User: The target is a GyrI-like small molecule binding domain-containing protein from Paenibacillus: MMAMIRFIEEPKSFVLYGHSKIHVEGTPYSEDVKALMGNLWGDIQTHGLAHRGINHMVYEAGGRVFAGVELEPSSAESGKHGMERLQVTLSHYLYGKHIGPYDRLCETYDAMRAQLAAHGKTDTPPLVEVYGHWSDDPAKLETEIFMSCE

The starting design is a 64-residue minibinder: MKELMEKARKRFGALAKKLNPKSRLYYEDRFQGHLLAAEAMTPEEFEEETEKILNSVRKQIKEE

Structure prediction before any mutation:
């Protein structure tokens, strides 16, 4: 497991454009990802939107799941994209950087939860996953996790 | 499904190298989104979506 985990109290903000849905209990979260990613990249393609890349998944209170990217101002202001604007700010969070294949991400989450328990803290919404730059080598993929906590 | 994802990854990589840098970033991000969604797909669905992306890349290469 190649992960770096730290508690951070410096505020972090994201301003994203995309789509959300409410997670259906008893279904896998991968189905939410499929639907949201399809809508996101479909809209980007259809409207020729200028974006900064980097897929973000945001998990909020009440089972809300959001997938989005940063848009360049010209596209964000166009009004034609039909996308939801989401601003998320984390003040106190556990930061984890997972280096490796996506199917081993659960190992990083396990390590992060162990750190919370060791410090008497509890994770609370929101949770943000930032999927770093593409790499042909899965061992080099970087996924950043911002886990709000108290 | 792992073998299908690996095959798709190699096929995409070979084509993406032919794109200008801005187009490559767009398609790399789109392909990444496809891989993140793959767990919820049947093998047939995955292959169909993979082909759509690859065809879009091929068209973009010709236009550059």
């Amino acid at each position: 497991m190649m992960a770096m985990i730290r508690f951070i109290e410096e505020p972090k903000s994201f301003v994203l454009y995309g789509h959300s849905k409410i997670h259906v209990e008893g279904t896998p979260y991968s189905e939410d990802v499929k639907a949201l990613m399809g809508n996101l990249w479909g809209d980007i393609q259809t409207h020729g939107l200028a974006h900064r890349g980097i897929n973000h998944m945001v998990y909020e209170a009440g089972g809300r799941v959001f997938a989005g990217v940063e848009l360049e101002p010209s596209s964000a202001e166009s009004g034609k994209h039909g996308m939801e604007r989401l601003q998320v700010t984390l003040s106190h969070y556990l930061y984890g950087k997972h280096i490796g294949p996506y199917d081993r991400l659960c190992e990083t989450y396990d390590a992060m939860r162990a750190q919370l328990a060791a410090h008497g803290k509890t994770d609370t919404p929101p949770l943000v996953e930032v999927y770093g730059h593409w790499s042909d080598d899965p061992a080099k993929l970087e996924t950043e996790i911002f886990m709000s906590c108290e | 499904m792992k073998e299908l994802m690996e095959k798709a990854r190699k096929r995409f990589g070979a084509l993406a190298k032919k794109l200008n840098p801005k187009s490559r970033l767009y398609y790399e991000d789109r392909f990444q989104g496809h891989l993140l969604a793959a767990e919820a797909m049947t093998p047939e669905e995955f292959e169909e979506e993979t082909e759509k992306i690859l065809n879009s890349v091929r068209k973009q290469i010709k236009e550059e």

What does the site look like?

Model: The target offers a helical stretch including S30, E31, K34, M37 and W41, strand residue Y131, and loops bearing G53, N55, Y102 and W134. The binder meets it mainly through helix 2. All structures and binding effects described here are computed rather than measured.

User: Binder Y26, on helix 2, rests against target W41, I44 and H51 and hydrogen-bonds to Q45. Is Y26->F worth pursuing?

Model: Not for binding, which is predicted to stay about the same. Phenylalanine keeps the ring's contacts and loses the hydrogen bond, suggesting that the hydroxyl adds little. Y26 stays.

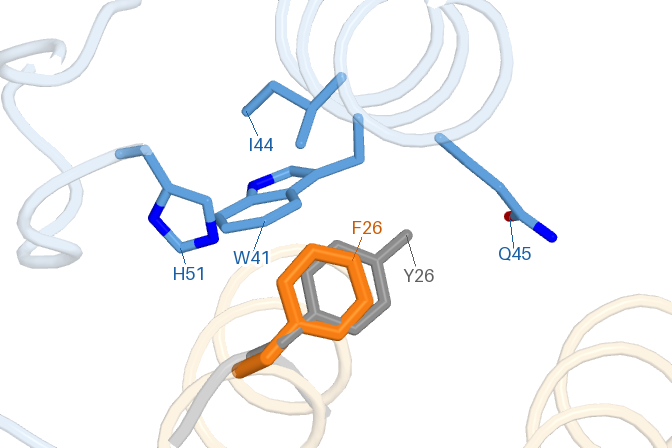
Y26->F beside target W41, I44, Q45 and H51, with the old side chain gray, the new one orange and target residues blue. The close-ups each come from a single predicted structure, whose polar contacts are dashed; the text goes by what most predictions agree on, which may be fewer bonds.

User: Binder F12, on helix 1, only grazes target W134. How does F12->Y affect recognition?

Model: Recognition is predicted to suffer, so F12 is kept. The mutant has no reliable placement on the target. The added hydroxyl may be awkward in nonpolar surroundings, but there are no dependable contacts to confirm that.

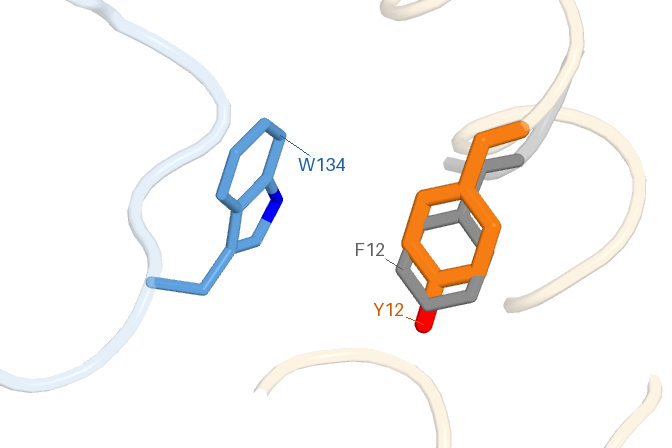
F12->Y beside target W134.

User: Binder K17, also on helix 1, makes no consistent contact with the target. Is K17->N a gain or a loss?

Model: Seemingly neither, as predicted binding hardly moves. Asparagine finds no lasting partner either, which fits a position contributing little to this interface. The mutation is not carried forward.

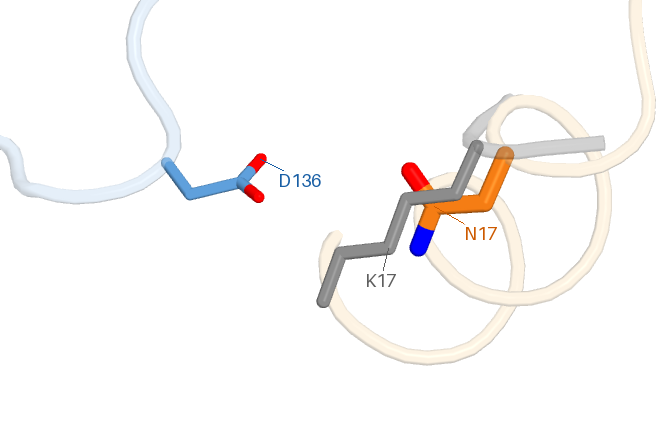
K17->N with target D136.

User: Binder A37, on helix 2, sits against target K34. What would A37->D do to binding strength?

Model: It is expected to weaken it greatly, and A37 stays. No trustworthy bound arrangement emerges. An acid near lysine sounds attractive, but a spot that suits a methyl group may lack the room or access to water that a carboxylate needs.

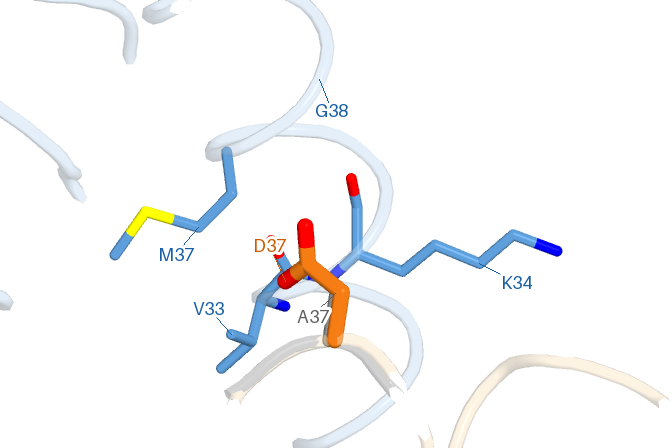
A37->D overlaid on the earlier design's pose, with target V33, K34, M37 and G38.

User: Binder L36, on helix 2, nestles against target Y102 and Y131. Predict the effect of L36->Y on complex formation.

Model: Complex formation is predicted to be strongly disfavoured, and the mutant cannot be placed with confidence. Leucine probably fits a space beside those two rings that the longer, rigid tyrosine overfills. The starting sequence remains the best design so far.

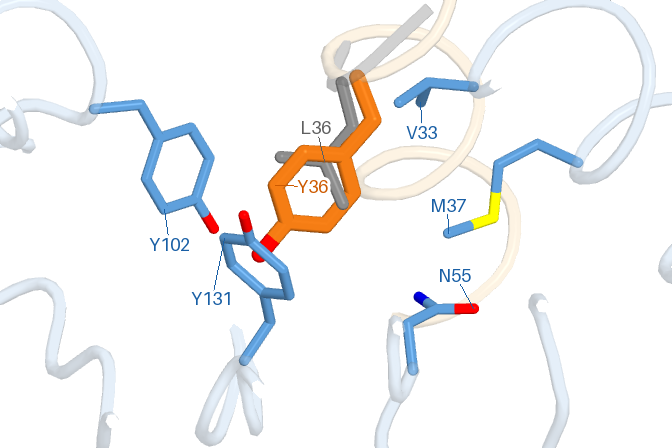
L36->Y overlaid on the earlier design's pose, with target V33, M37, N55, Y102 and Y131.

User: Neighbouring binder L35 lies against target W134. Is L35->M worth pursuing?

Model: Yes, it is predicted to bind far better, and it becomes the best design so far. Methionine touches the same tryptophan, so a new partner does not explain the gain. Plausibly its flexible, unbranched chain and polarisable sulfur fit the indole ring better than branched leucine does.

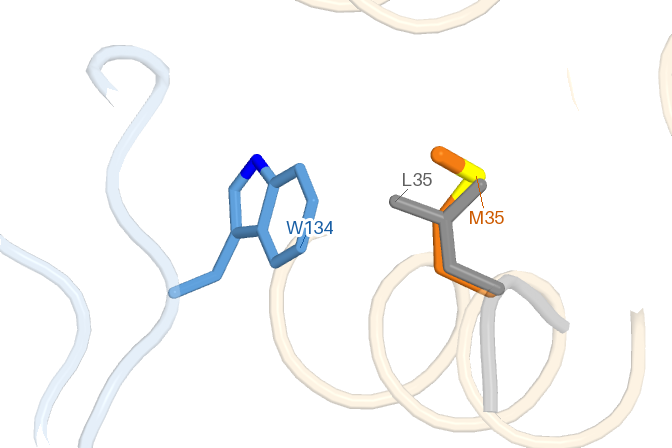
L35->M beside target W134.

User: Binder M41, in the loop after helix 2, touches target K34. With M35 in place, how does M41->Y affect recognition?

Model: Predicted recognition looks essentially the same, so M41 stays. Tyrosine still meets target K34, while some contacts elsewhere appear and others vanish. Either side chain can probably cover the hydrocarbon part of that lysine.

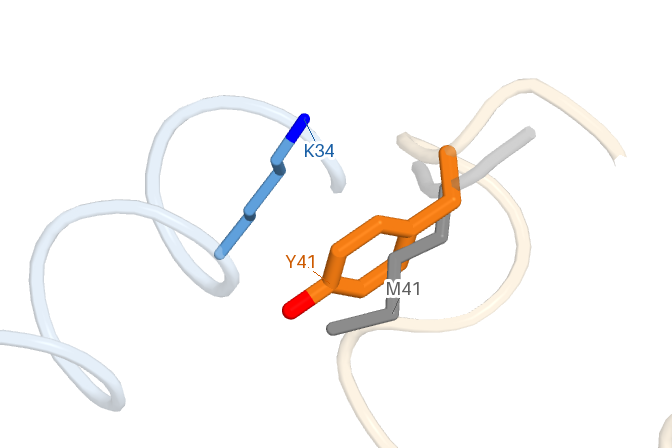
M41->Y beside target K34.

User: Binder A37 still rests on target K34. Is A37->D a gain or a loss in the design carrying M35?

Model: It is a large predicted loss here too, again without a convincing bound arrangement. The improvement at binder position 35 apparently cannot offset a larger, charged group at 37. Alanine is retained.

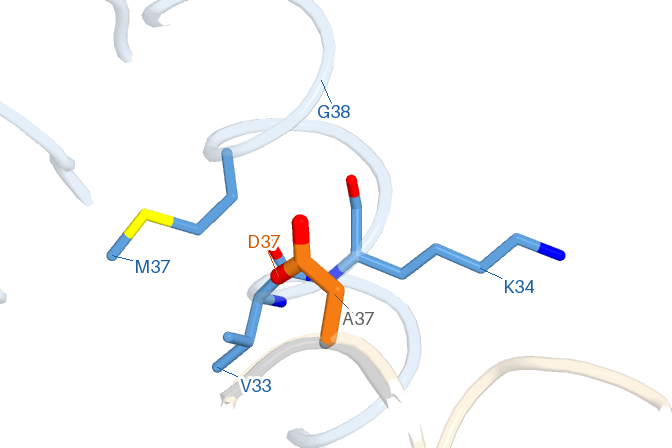
A37->D superimposed on the earlier design's pose, near target V33, K34, M37 and G38.

User: Binder F31, on helix 2, leans on target W134. What would you expect F31->M to do to binding strength?

Model: It is expected to weaken it, so F31 stays. Methionine still reaches target W134, but binder Q32 loses its contact with that ring, binder F12 gains one, and binder R9 shifts its hydrogen bond from the backbone of target D136 to that of S135. An aromatic ring probably suits this position better, even though methionine works well against the same tryptophan from position 35.

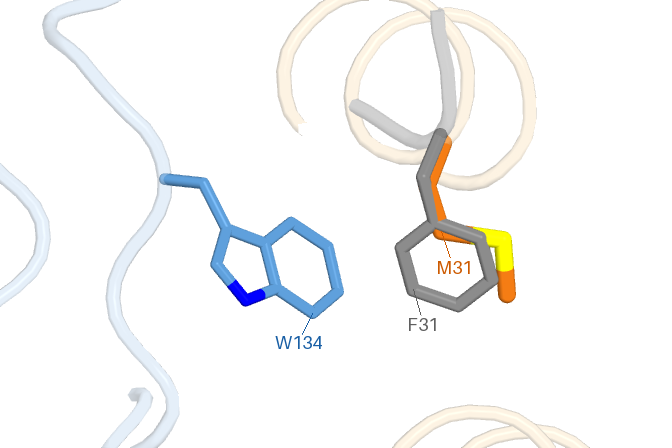
F31->M beside target W134.

User: Binder A40, at the end of helix 2, tucks against target S30, E31 and K34. Predict the outcome of A40->H.

Model: Complex formation is predicted to be heavily disfavoured, and the mutation is dropped. The mutant's position on the target is uncertain. An imidazole ring is likely too bulky where the binder and target helices come so close.

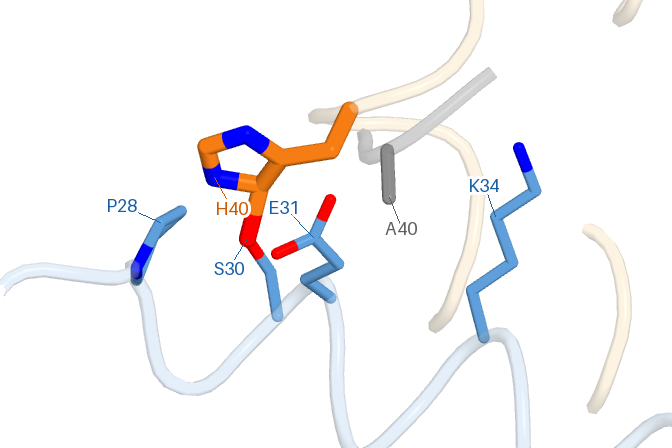
A40->H with target P28, S30, E31 and K34.

User: Is A40->D worth pursuing at that same spot against target S30, E31 and K34?

Model: No, it is predicted to bind worse. Aspartate keeps those neighbours and hydrogen-bonds to target S30, but it also brings a negative charge close to target E31. Repulsion and the cost of shedding water probably outweigh the new bond. A40 stays, and both replacements point toward a small, neutral side chain here.

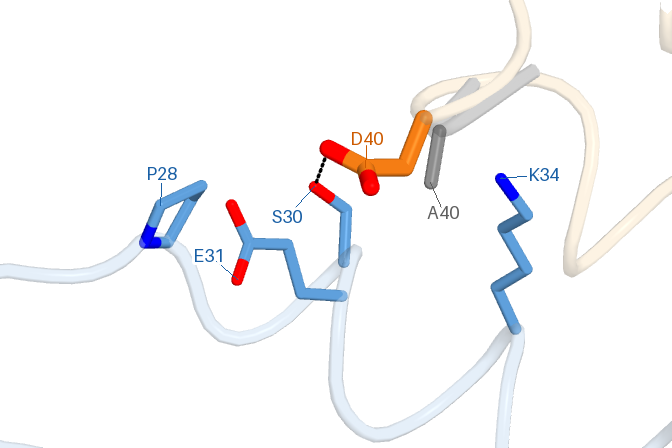
A40->D with target P28, S30, E31 and K34.

User: Binder M35 lies against target W134. How does M35->D affect recognition?

Model: Recognition suffers in the prediction, so M35 is kept. Aspartate only skims target Y102 and W134. Leucine and methionine both offer the tryptophan a nonpolar surface, which a short, charged side chain presumably cannot match.

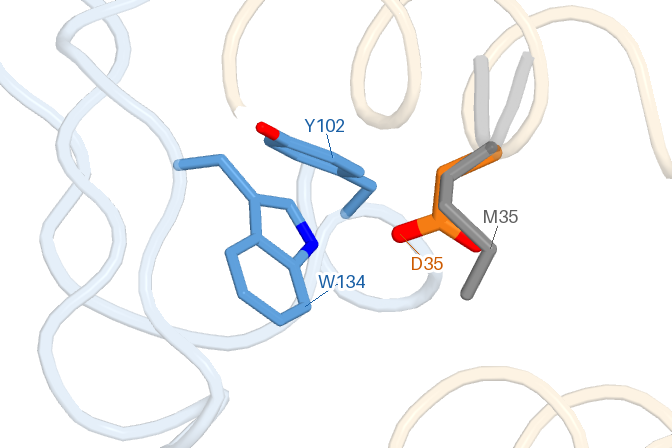
M35->D with target Y102 and W134.

User: Binder G33, within helix 2, makes only faint contact with target M37, W41 and N55. Is G33->A a gain or a loss?

Model: Seemingly a gain in predicted binding, and A33 joins M35 in the best design so far. Alanine settles against target M37 and W41, and binder Q32 now presses on target Y102. The methyl group likely fills a small hydrophobic gap. Alanine also favours helices more than glycine does, which may help.

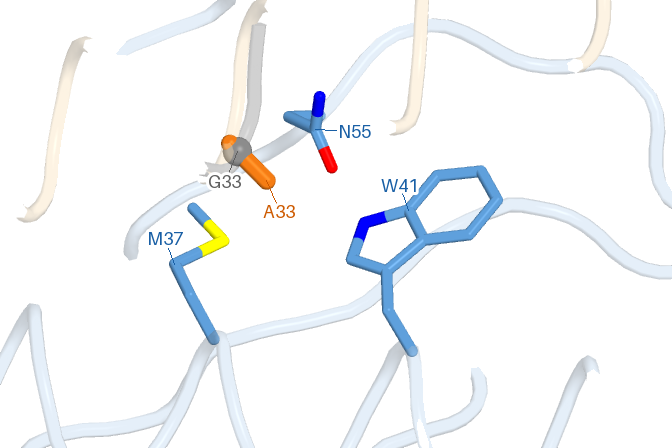
G33->A with target M37, W41 and N55.

User: Binder F31 still has its ring against target W134. What would F31->G do to binding strength?

Model: It is expected to weaken it sharply, so F31 remains. Glycine scarcely reaches the tryptophan. Binder K17 gains a salt bridge to target D136, and binder D29 gains hydrogen bonds to target H133 and the W134 backbone, but these apparently fail to compensate. Together with the methionine mutant, this suggests that the ring itself matters, though glycine may also loosen the helix.

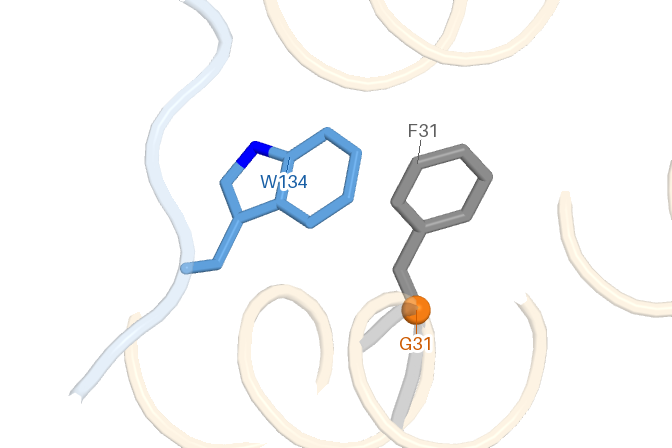
F31->G beside target W134.

User: Binder D29, on helix 2, touches target W41 and G53 and has a backbone hydrogen bond to N55. Predict the effect of D29->S on complex formation.

Model: Complex formation is predicted to be favoured, and the best design so far now carries S29, A33 and M35. Serine preserves those contacts and adds a hydrogen bond to the backbone of target G53. Binder L25 also comes against target H51 and G53, and binder Y26 against Q45, while binder A33 and E39 lose touch with target W41 and S30, respectively. A small, neutral hydroxyl probably sits beside this loop more easily than a carboxylate.

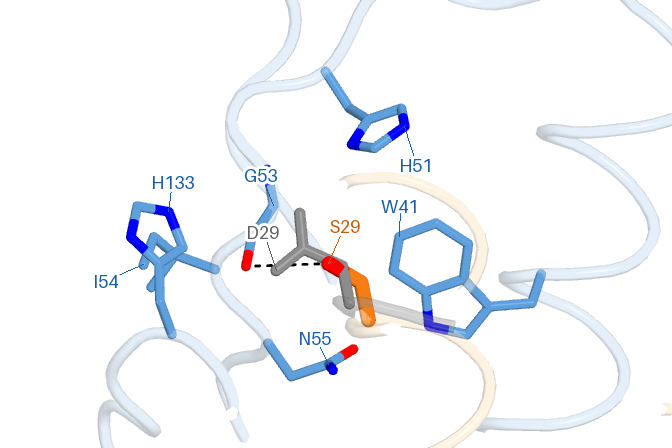
D29->S with target W41, H51, G53, I54, N55 and H133.

User: Binder E28, on helix 2, rests against target W134. Is E28->D worth pursuing?

Model: Not for binding, which is essentially unchanged in the prediction. The shorter acid still touches the tryptophan, so exact length seems unimportant. New contacts elsewhere, including a salt bridge from binder R24 to target D136, bring no clear benefit. E28 stays.

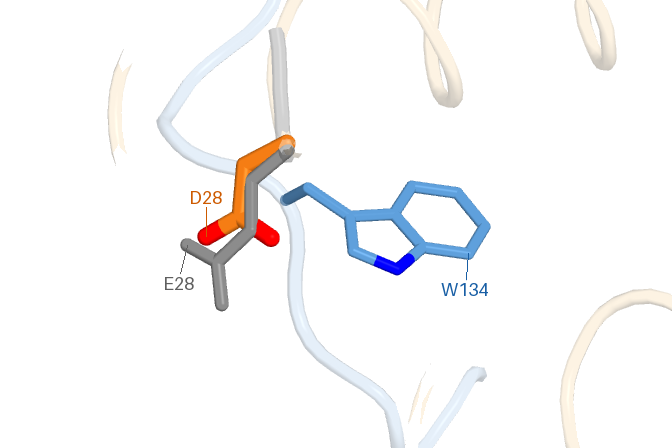
E28->D beside target W134.

User: Which design is best overall?

Model: It is D29->S + G33->A + L35->M, which has a confidently modelled interface and is predicted to bind far better than the start. Its sequence is: MKELMEKARKRFGALAKKLNPKSRLYYESRFQAHMLAAEAMTPEEFEEETEKILNSVRKQIKEE

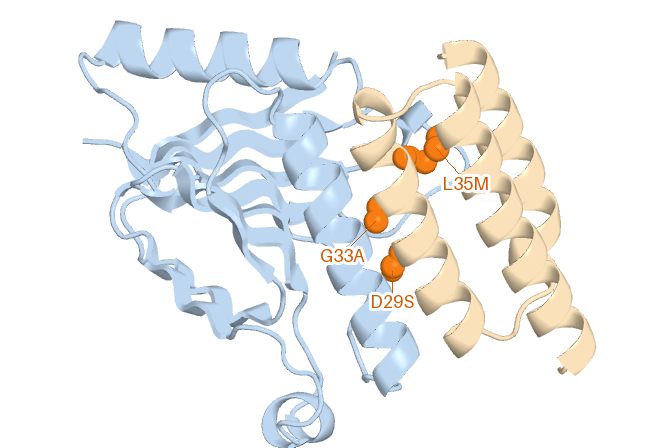
The final complex, with the target pale blue, the binder pale orange and the side chains changed from the start as orange spheres.

User: What does this target want from a binder?

Model: The predictions favour a helix that puts substantial nonpolar side chains against the target's aromatic residues and small ones where the surfaces come close. Target W134 is best served by aromatic F31 and flexible M35 on the binder, and target Y102 and Y131 by binder L36. Binder position 29 favours a small, neutral hydrogen-bonding group beside target G53. Alanine suits binder positions 33, 37 and 40, facing the target's helical stretch.

Binder Y26 supplies a ring against target W41 and I44, where phenylalanine does about as well. Binder Q32 hydrogen-bonds to target N55, Y102 and the G132 backbone, though no mutant tests its importance. Binder positions 17, 28 and 41 tolerate the replacements tried.

The predictions argue against bulky rings at binder positions 36 and 40, aspartate at 35, 37 or 40, tyrosine at 12, and removing the ring at 31. They favour preserving a close nonpolar fit, since extra hydrogen bonds or salt bridges alone do not reliably improve predicted binding.